The binder, a nanobody, covers a mostly helical surface of an Hpt domain-containing protein from Desulfobulbus sp., where aromatic and aliphatic side chains lie beside polar and charged ones. All structures and outcomes here are computed, so each verdict rests on a prediction and not on an experiment.

Target: MKGQTYRQTIRDHLASAYLLTEEKIDAVLPAFLDTLLAHMLRLEKNLADNDLEQLAKSGHVLKGALLNLGLHELADMAHAIEQCCATPATVPELPQQVSRLRTEIASFTRQAPRRTKQR

Starting nanobody: QVQLQESGGGLEQPGGSLRLSCATSGVTIGVKGVGWYRQAPGKQRELVATFADPDVIVYADFVEGRFTISRDNAKNTVYLQMNGLRPEDTAVYYCHAKVPSGNRPYLESYWGQGTQVTVSS

Folding the sequences together gives this model.
């Protein structure tokens, strides 16, 4: 259910921001989701490598990607991760923050309904 | 500090070609949304083509395969190759970047000054 809500939010945003038809949105949506997942995986790799500088940079990139899809609540989570990287006392919170964001993103990126039959 | 500078506009005949360039500074185009919009007199500004996410390209429907967006990350430059130009393509073409704020969870928009494309009938 929550993943379907995120997908609808993305579709509404793409329609209004780019004035796209539903057919065009269907055509580009898989690429947006694949790219978002790649950003999320890079964030997780940087956490695993304990590379705070790259973690902050990948958090910043992920925040931008989420905003570009209209996912403001998730962008807030990426922003918080970015801020944690800059605040030494909060660094121990990073694994939980990253895991929480991954869960939200996974809810709509692992379900990839493709509109291959509408033209 | 984000700066966008367009070039390459001009006067063309229908069916002709132009290549627009957007030189950028203060933004890494390989990781940011950078693209092209246009505004004809008396009309609203509208999308032409953009890297909506670094690796996702979106074209407006009116492009109909005539225009191609590309980039050179080493030169921090985004291009718009315009082929099959029509009189209705006459407009000011703007480079646009969406950059996440470092302090807030929102995107900031930056616009170039624009370059005029005129296609005579």
């Amino acid at each position: 259910m929550k993943g379907q809500t995120y997908r609808q939010t993305i579709r509404d945003h793409l329609a209004s921001a780019y004035l796209l038809t539903e057919e065009k949105i269907d055509a580009v949506l898989p690429a947006f989701l694949d790219t978002l997942l790649a950003h999320m995986l890079r964030l997780e790799k940087n956490l695993a490598d304990n590379d705070l500088e790259q973690l902050a940079k990948s958090g910043h990139v992920l925040k931008g990607a989420l905003l570009n899809l209209g996912l403001h609540e998730l962008a807030d989570m990426a922003h918080a991760i970015e801020q944690c990287c800059a605040t030494p006392a909060t660094v121990p919170e990073l694994p939980q923050q990253v895991s929480r964001l991954r869960t939200e993103i996974a809810s709509f990126t692992r379900q990839a309904p493709r509109r291959t039959k509408q033209r | 500090q984000v700066q966008l500078q367009e070039s390459g506009g001009g006067l063309e005949q229908p069916g002709g070609s132009l290549r627009l360039s957007c030189a950028t500074s203060g933004v890494t185009i390989g990781v940011k949304g950078v693209g092209w919009y246009r505004q004809a007199p008396g009309k609203q500004r509208e999308l032409v083509a953009t890297f909506a996410d670094p690796d996702v390209i979106v074209y407006a429907d009116f492009v109909e395969g005539r225009f191609t967006i590309s980039r050179d990350n080493a030169k921090n430059t985004v291009y718009l190759q315009m082929n099959g130009l029509r009189p209705e393509d006459t407009a000011v073409y703007y480079c646009h970047a969406k950059v996440p704020s470092g302090n807030r969870p929102y995107l900031e928009s930056y616009w170039g000054q624009g370059t005029q494309v005129t296609v005579s009938s």

Numbering is sequential along each chain, not by an antibody scheme. Mutations are always in the binder. Each trial modifies, and is compared with, the best design so far, called the incumbent.

## Trial 1

Ser101Tyr/Pro105Arg alters CDR3, where the Ser101 backbone hydrogen-bonds to target Lys63 and Pro105 rests on target Asp76 and His79. The pair ranks lower. No reliable binding mode is predicted, and either mutation could be responsible.

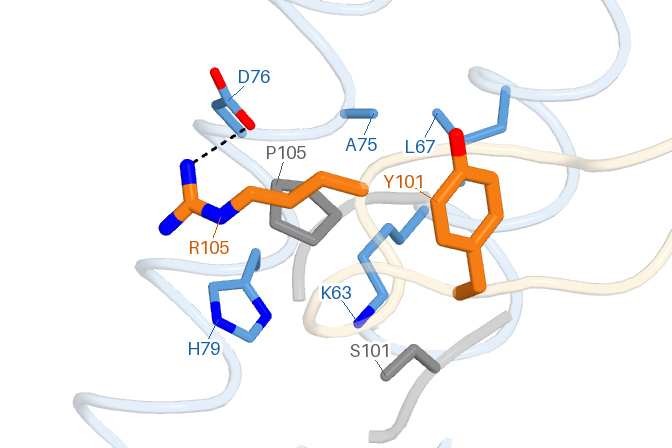
Ser101Tyr/Pro105Arg near target Lys63, Asp76 and His79, with old side chains gray, new ones orange and target residues blue. The close-ups each come from a single predicted structure, whose polar contacts are dashed; the text goes by what most predictions agree on, which may be fewer bonds.

## Trial 2

Ser101Pro changes only the residue whose backbone bonds to target Lys63. It ranks lower, with the binder's placement uncertain. Proline restricts the backbone and lacks an amide hydrogen, either of which could disturb this part of the loop.

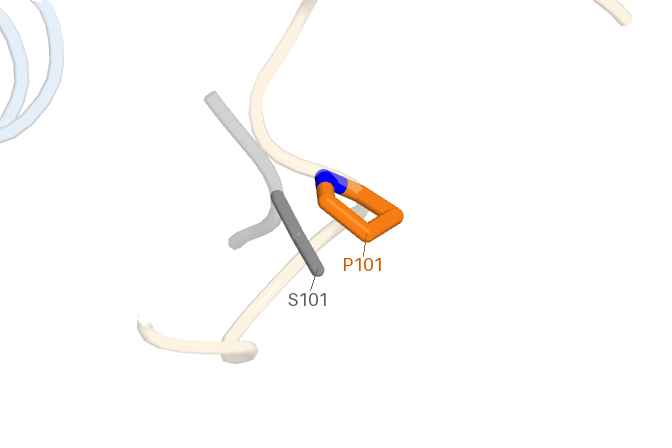
Ser101Pro, with no target residue near enough to draw.

## Trial 3

Asn103Ser/Leu107Met replaces two CDR3 residues: Asn103 grazes target His79, and Leu107 lies against target Leu67 and Asn68. Although both swaps are conservative, the variant ranks lower. There is no dependable model to explain why.

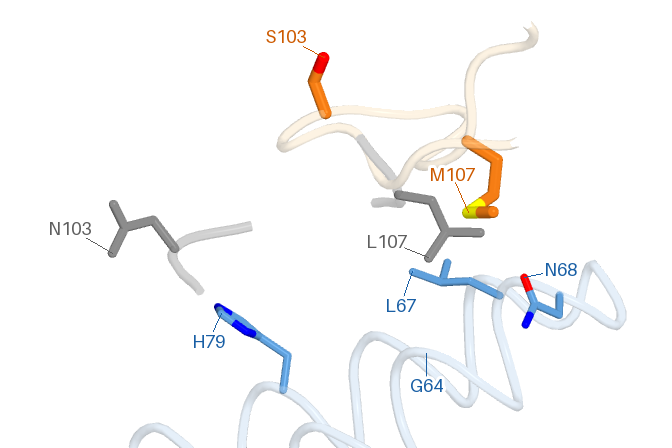
Asn103Ser/Leu107Met near target Leu67, Asn68 and His79.

## Trial 4

In Val58Ile/Gly102Arg, the CDR2 valine touches target Leu20 and Phe32, while the CDR3 glycine only skirts target His60, Lys63 and His79. This design ranks far higher and becomes the incumbent. Ile58 keeps the valine's partners and reaches target Tyr18, whereas Arg102 stays peripheral. Better filling of a hydrophobic patch is a plausible reason, though neither mutation is tested alone.

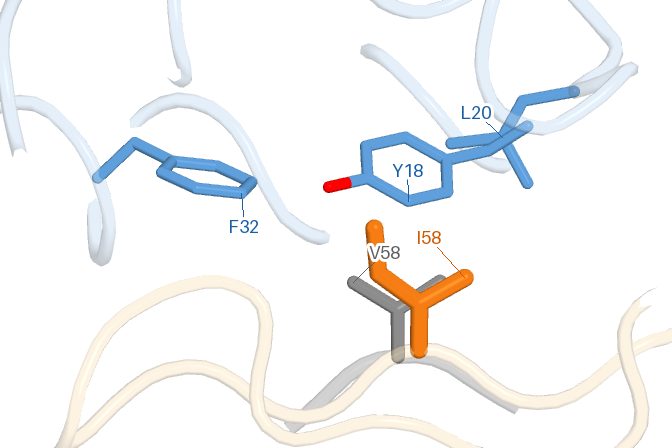
Val58Ile beside target Tyr18, Leu20 and Phe32.

## Trial 5

Leu107Arg puts a positive charge in place of the leucine touching target Leu67. The result ranks far lower, and the complex is no longer modelled with confidence. A charged group is probably a poor partner for that nonpolar side chain.

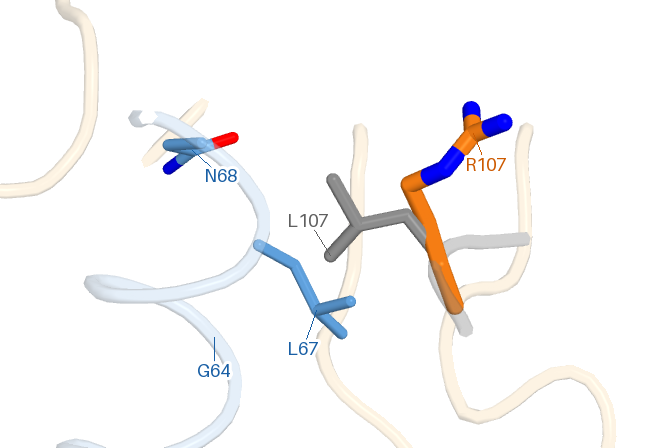
Leu107Arg, overlaid on the incumbent's pose, near target Gly64, Leu67 and Asn68.

## Trial 6

Pro105Arg, now alone, replaces the ring resting on target Asp76 and His79. It ranks far lower. No trustworthy pose emerges, despite the possibility of pairing with the aspartate. Proline's rigidity may help shape CDR3 in this design.

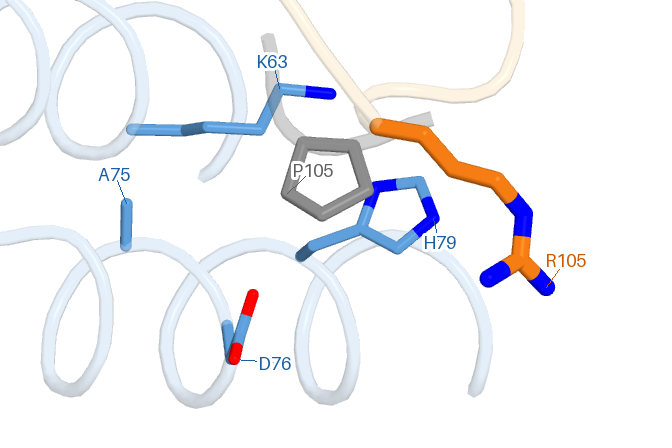
Pro105Arg, overlaid on the incumbent's pose, near target Asp76 and His79.

## Trial 7

Ala52Leu/Ile58Arg changes two CDR2 residues that both touch target Tyr18 and Phe32. Ala52 also makes a backbone hydrogen bond to target Asn68, and Ile58 contacts target Leu20. The variant ranks far lower, without a reliable pose. Crowding at 52, charge in the hydrophobic patch at 58, or both could account for it.

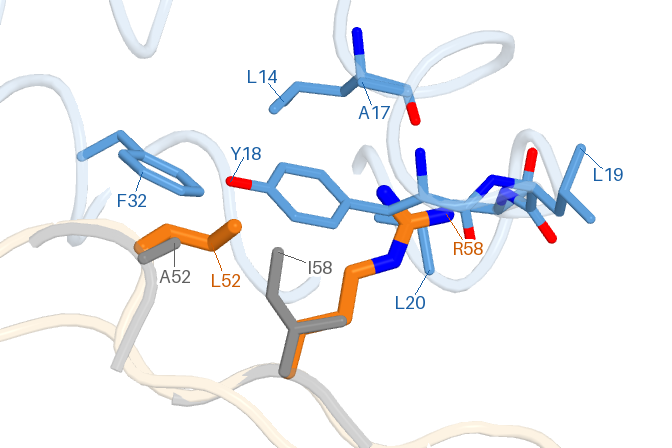
Ala52Leu/Ile58Arg, overlaid on the incumbent's pose, near target Tyr18, Leu20 and Phe32.

## Trial 8

Leu107Met revisits the contact with target Leu67, this time alone. It ranks level with the incumbent and is not kept. Methionine retains that contact and adds target Gly64, suggesting that another nonpolar side chain of similar size serves here.

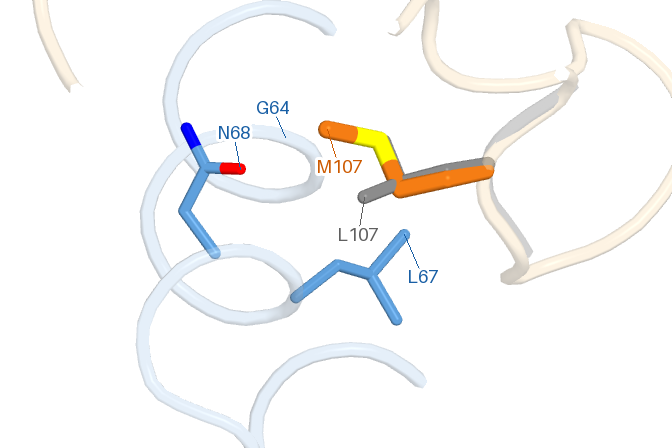
Leu107Met beside target Gly64, Leu67 and Asn68.

## Trial 9

Asp53Met/Leu107Arg replaces a CDR2 aspartate lying against target Phe32 and Thr35, along with the leucine on target Leu67. The combination ranks lower. Met53 adds target Ala65, but Arg107 finds no lasting partner and the binder shifts. Binder Leu47, Ile58 and Lys98 lose their contacts with target Tyr18, which binder Tyr37 now touches. Given trial 5, the arginine is the likelier cause.

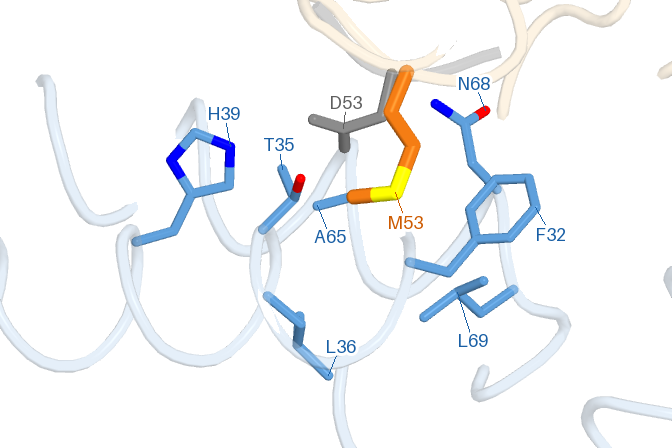
Asp53Met among target Phe32, Thr35, His39 and Ala65.

## Trial 10

Asp53Asn/Arg104Tyr neutralizes the aspartate beside target Phe32 and Thr35 and removes a CDR3 arginine that brushes target Lys63 and His79. The design ranks far lower. With no credible pose, the contacts cannot explain the drop or assign it to either mutation.

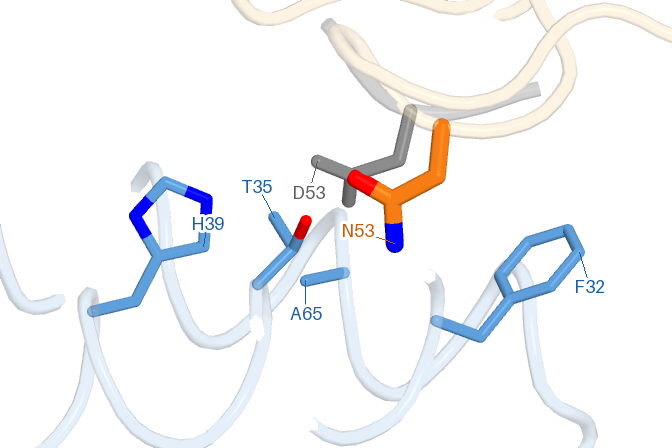
Asp53Asn near target Phe32, Thr35 and His39.

## Trial 11

Lys32Asn shortens a CDR1 residue that, in the incumbent, only grazes target His60. It ranks higher and is carried forward. Asn32 has no consistent partner on the target, so contacts do not explain the gain. Removing a long, charged side chain that was doing little may help.

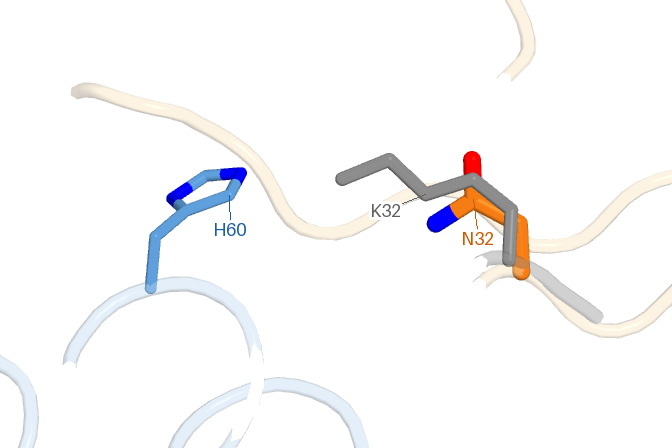
Lys32Asn near target His60.

## Trial 12

Gly33Asn/Ser101Tyr changes a CDR1 glycine with no regular target contact and the serine bonded to target Lys63. The ranking is essentially unchanged, so the incumbent stays. Tyr101 preserves the backbone bond, and Asn33 hydrogen-bonds to target Tyr18. However, binder Thr50 and Lys98 lose Tyr18, and binder Ala52 loses its bond to target Asn68. Gains and losses may cancel.

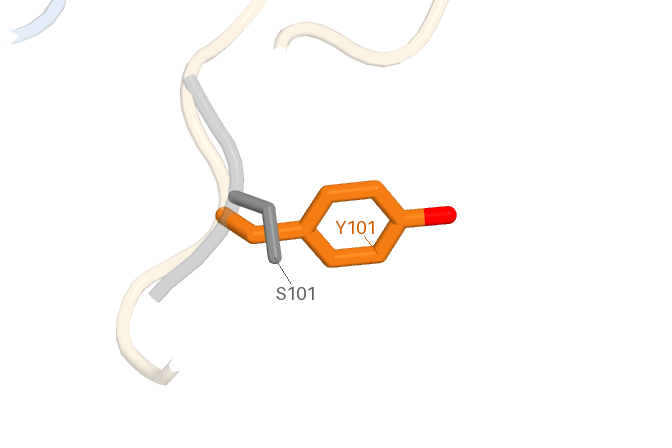
Ser101Tyr, with no target residue within drawing range.

## Trial 13

Ala52Phe/Arg102Pro enlarges the alanine at target Tyr18, Phe32 and Asn68, and replaces an arginine that lightly meets target His60, Lys63, His79 and Gln83. This pair ranks lower. Phe52 touches the same residues but loses the backbone bond to Asn68, while Pro102 remains marginal. Binder Thr50 leaves Tyr18, and binder Asp53 trades Phe32 for a hydrogen bond to target His39. The bulky ring may displace CDR2, though the proline could also contribute.

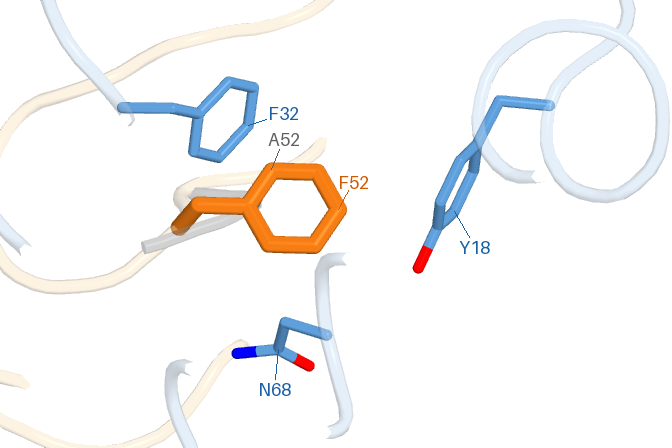
Ala52Phe against target Tyr18, Phe32 and Asn68.

## Trial 14

Tyr59Leu/Leu107Asp alters a CDR2 residue whose backbone bonds to target Lys24, and the leucine against target Leu67 and Asn68. It ranks far lower. Leu59 keeps the backbone bond, while Asp107 touches only Leu67. Charge again seems unsuited to position 107, although losing the tyrosine may matter too.

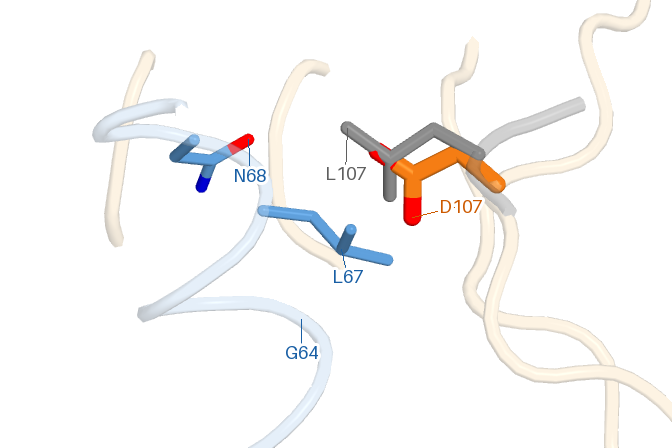
Leu107Asp beside target Gly64, Leu67 and Asn68.

## Trial 15

Pro54Gly/Val56Ile falls within CDR2, where Pro54 makes no persistent target contact and Val56 sits on target Ala31 and Phe32. The variant ranks higher and takes over as incumbent. Ile56 keeps the same partners, Gly54 has none, and binder Asp53 loses target Thr35. Fuller hydrophobic packing or a more flexible turn could help, but the contacts do not settle it.

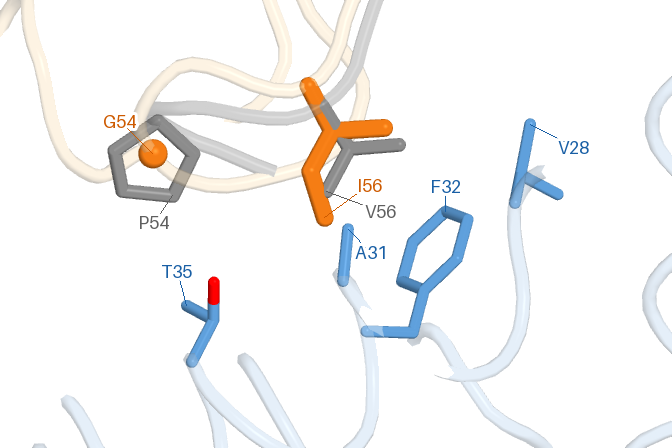
Pro54Gly/Val56Ile near target Ala31, Phe32 and Thr35.

## Trial 16

Pro100Leu replaces the CDR3 proline lying over target His60 and Gly64. The design ranks lower. Leu100 keeps both contacts and adds target Lys63, and binder Tyr59 regains its backbone bond to target Lys24. The added contacts do not explain the drop, which may reflect altered loop geometry.

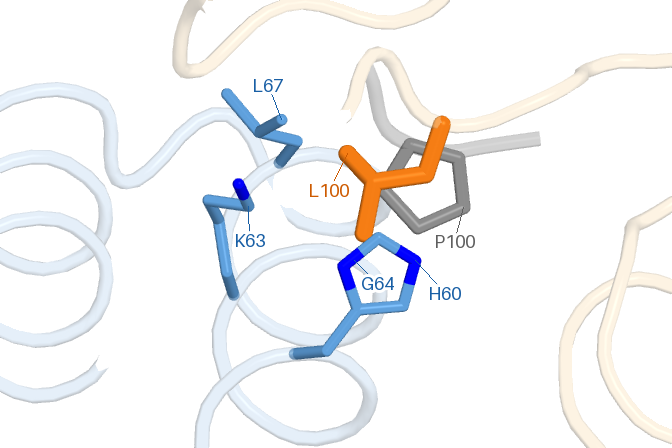
Pro100Leu near target His60, Lys63 and Gly64.

## Trial 17

Ala52Ile/Pro105Arg changes the alanine at target Tyr18, Phe32 and Asn68 together with the proline on target Asp76 and His79. It ranks far lower. Arg105 forms a salt bridge with Asp76, but Ile52 lacks the backbone bond to Asn68. Binder Thr50 loses Tyr18, and binder Asp53 and Ile58 lose Phe32, with Asp53 moving toward target Thr35 and His39. The CDR2 changes resemble trial 13 and suggest crowding, though Pro105Arg was also costly alone.

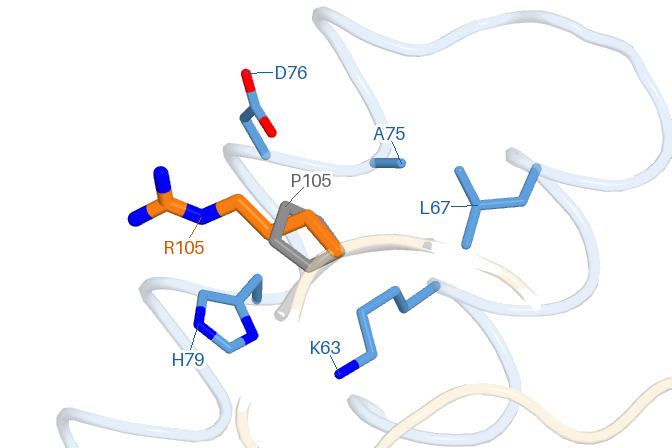
Pro105Arg near target Lys63, Asp76 and His79.

## Trial 18

Pro100Leu/Pro105Arg removes both the proline on target His60 and Gly64 and the one on target Asp76 and His79. The pair ranks about even with the incumbent and is not adopted. Leu100 gains a backbone bond to His60 and touches target Lys63 and Leu67, while Arg105 forms a salt bridge with Asp76. In CDR1, Ile29 and Asn32 gain target contacts and Val31 loses one. Binder Ser101 no longer bonds to Lys63. Each mutation alone lowered its parent's rank, so together they may permit a different loop arrangement.

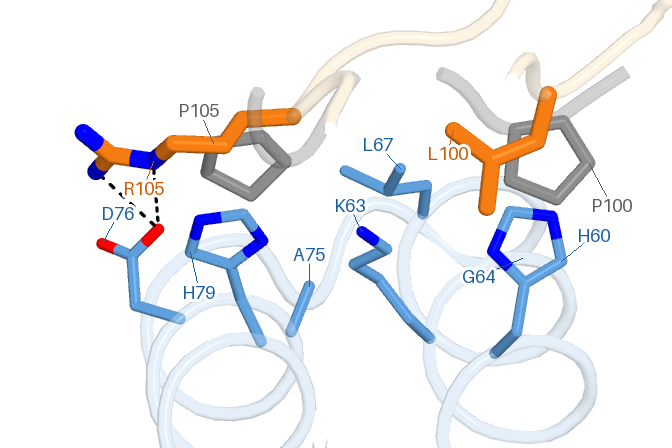
Pro100Leu/Pro105Arg near target His60, Lys63, Leu67, Asp76 and His79.

## The best design

The best design comes from trial 15 and carries Lys32Asn/Pro54Gly/Val56Ile/Val58Ile/Gly102Arg. It ranks far higher than the start, and its interface is predicted with confidence.

Final sequence: QVQLQESGGGLEQPGGSLRLSCATSGVTIGVNGVGWYRQAPGKQRELVATFADGDIIIYADFVEGRFTISRDNAKNTVYLQMNGLRPEDTAVYYCHAKVPSRNRPYLESYWGQGTQVTVSS

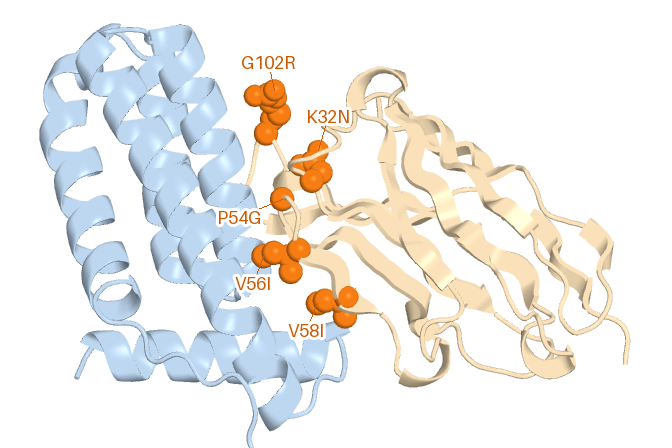
The final complex, with the target pale blue, the binder pale orange and mutated side chains as orange spheres.

## What the target wants

The predictions favor nonpolar coverage of target Tyr18, Leu20, Ala31 and Phe32. Binder Leu47, Thr50, Ala52, Ile56 and Ile58 provide it, although both isoleucines arrived alongside other mutations. Position 52 seems best kept small, preserving its backbone bond to target Asn68. Polar support comes from binder Lys98, bonded to target Tyr18 and Asn68, and binder Asp61, paired with target Lys24.

In CDR3, the predictions favor leucine or methionine at 107 against target Leu67, and the prolines at 100 and 105, whose joint replacement only breaks even. Position 101 reaches target Lys63 through its backbone and accepts serine or, in one pairing, tyrosine. In CDR1, asparagine is preferred to lysine at 32.

The models argue against charge at 107, proline at 101 and, less certainly, bulk at 52 or arginine at 58. An extra contact or salt bridge does not by itself improve predicted binding.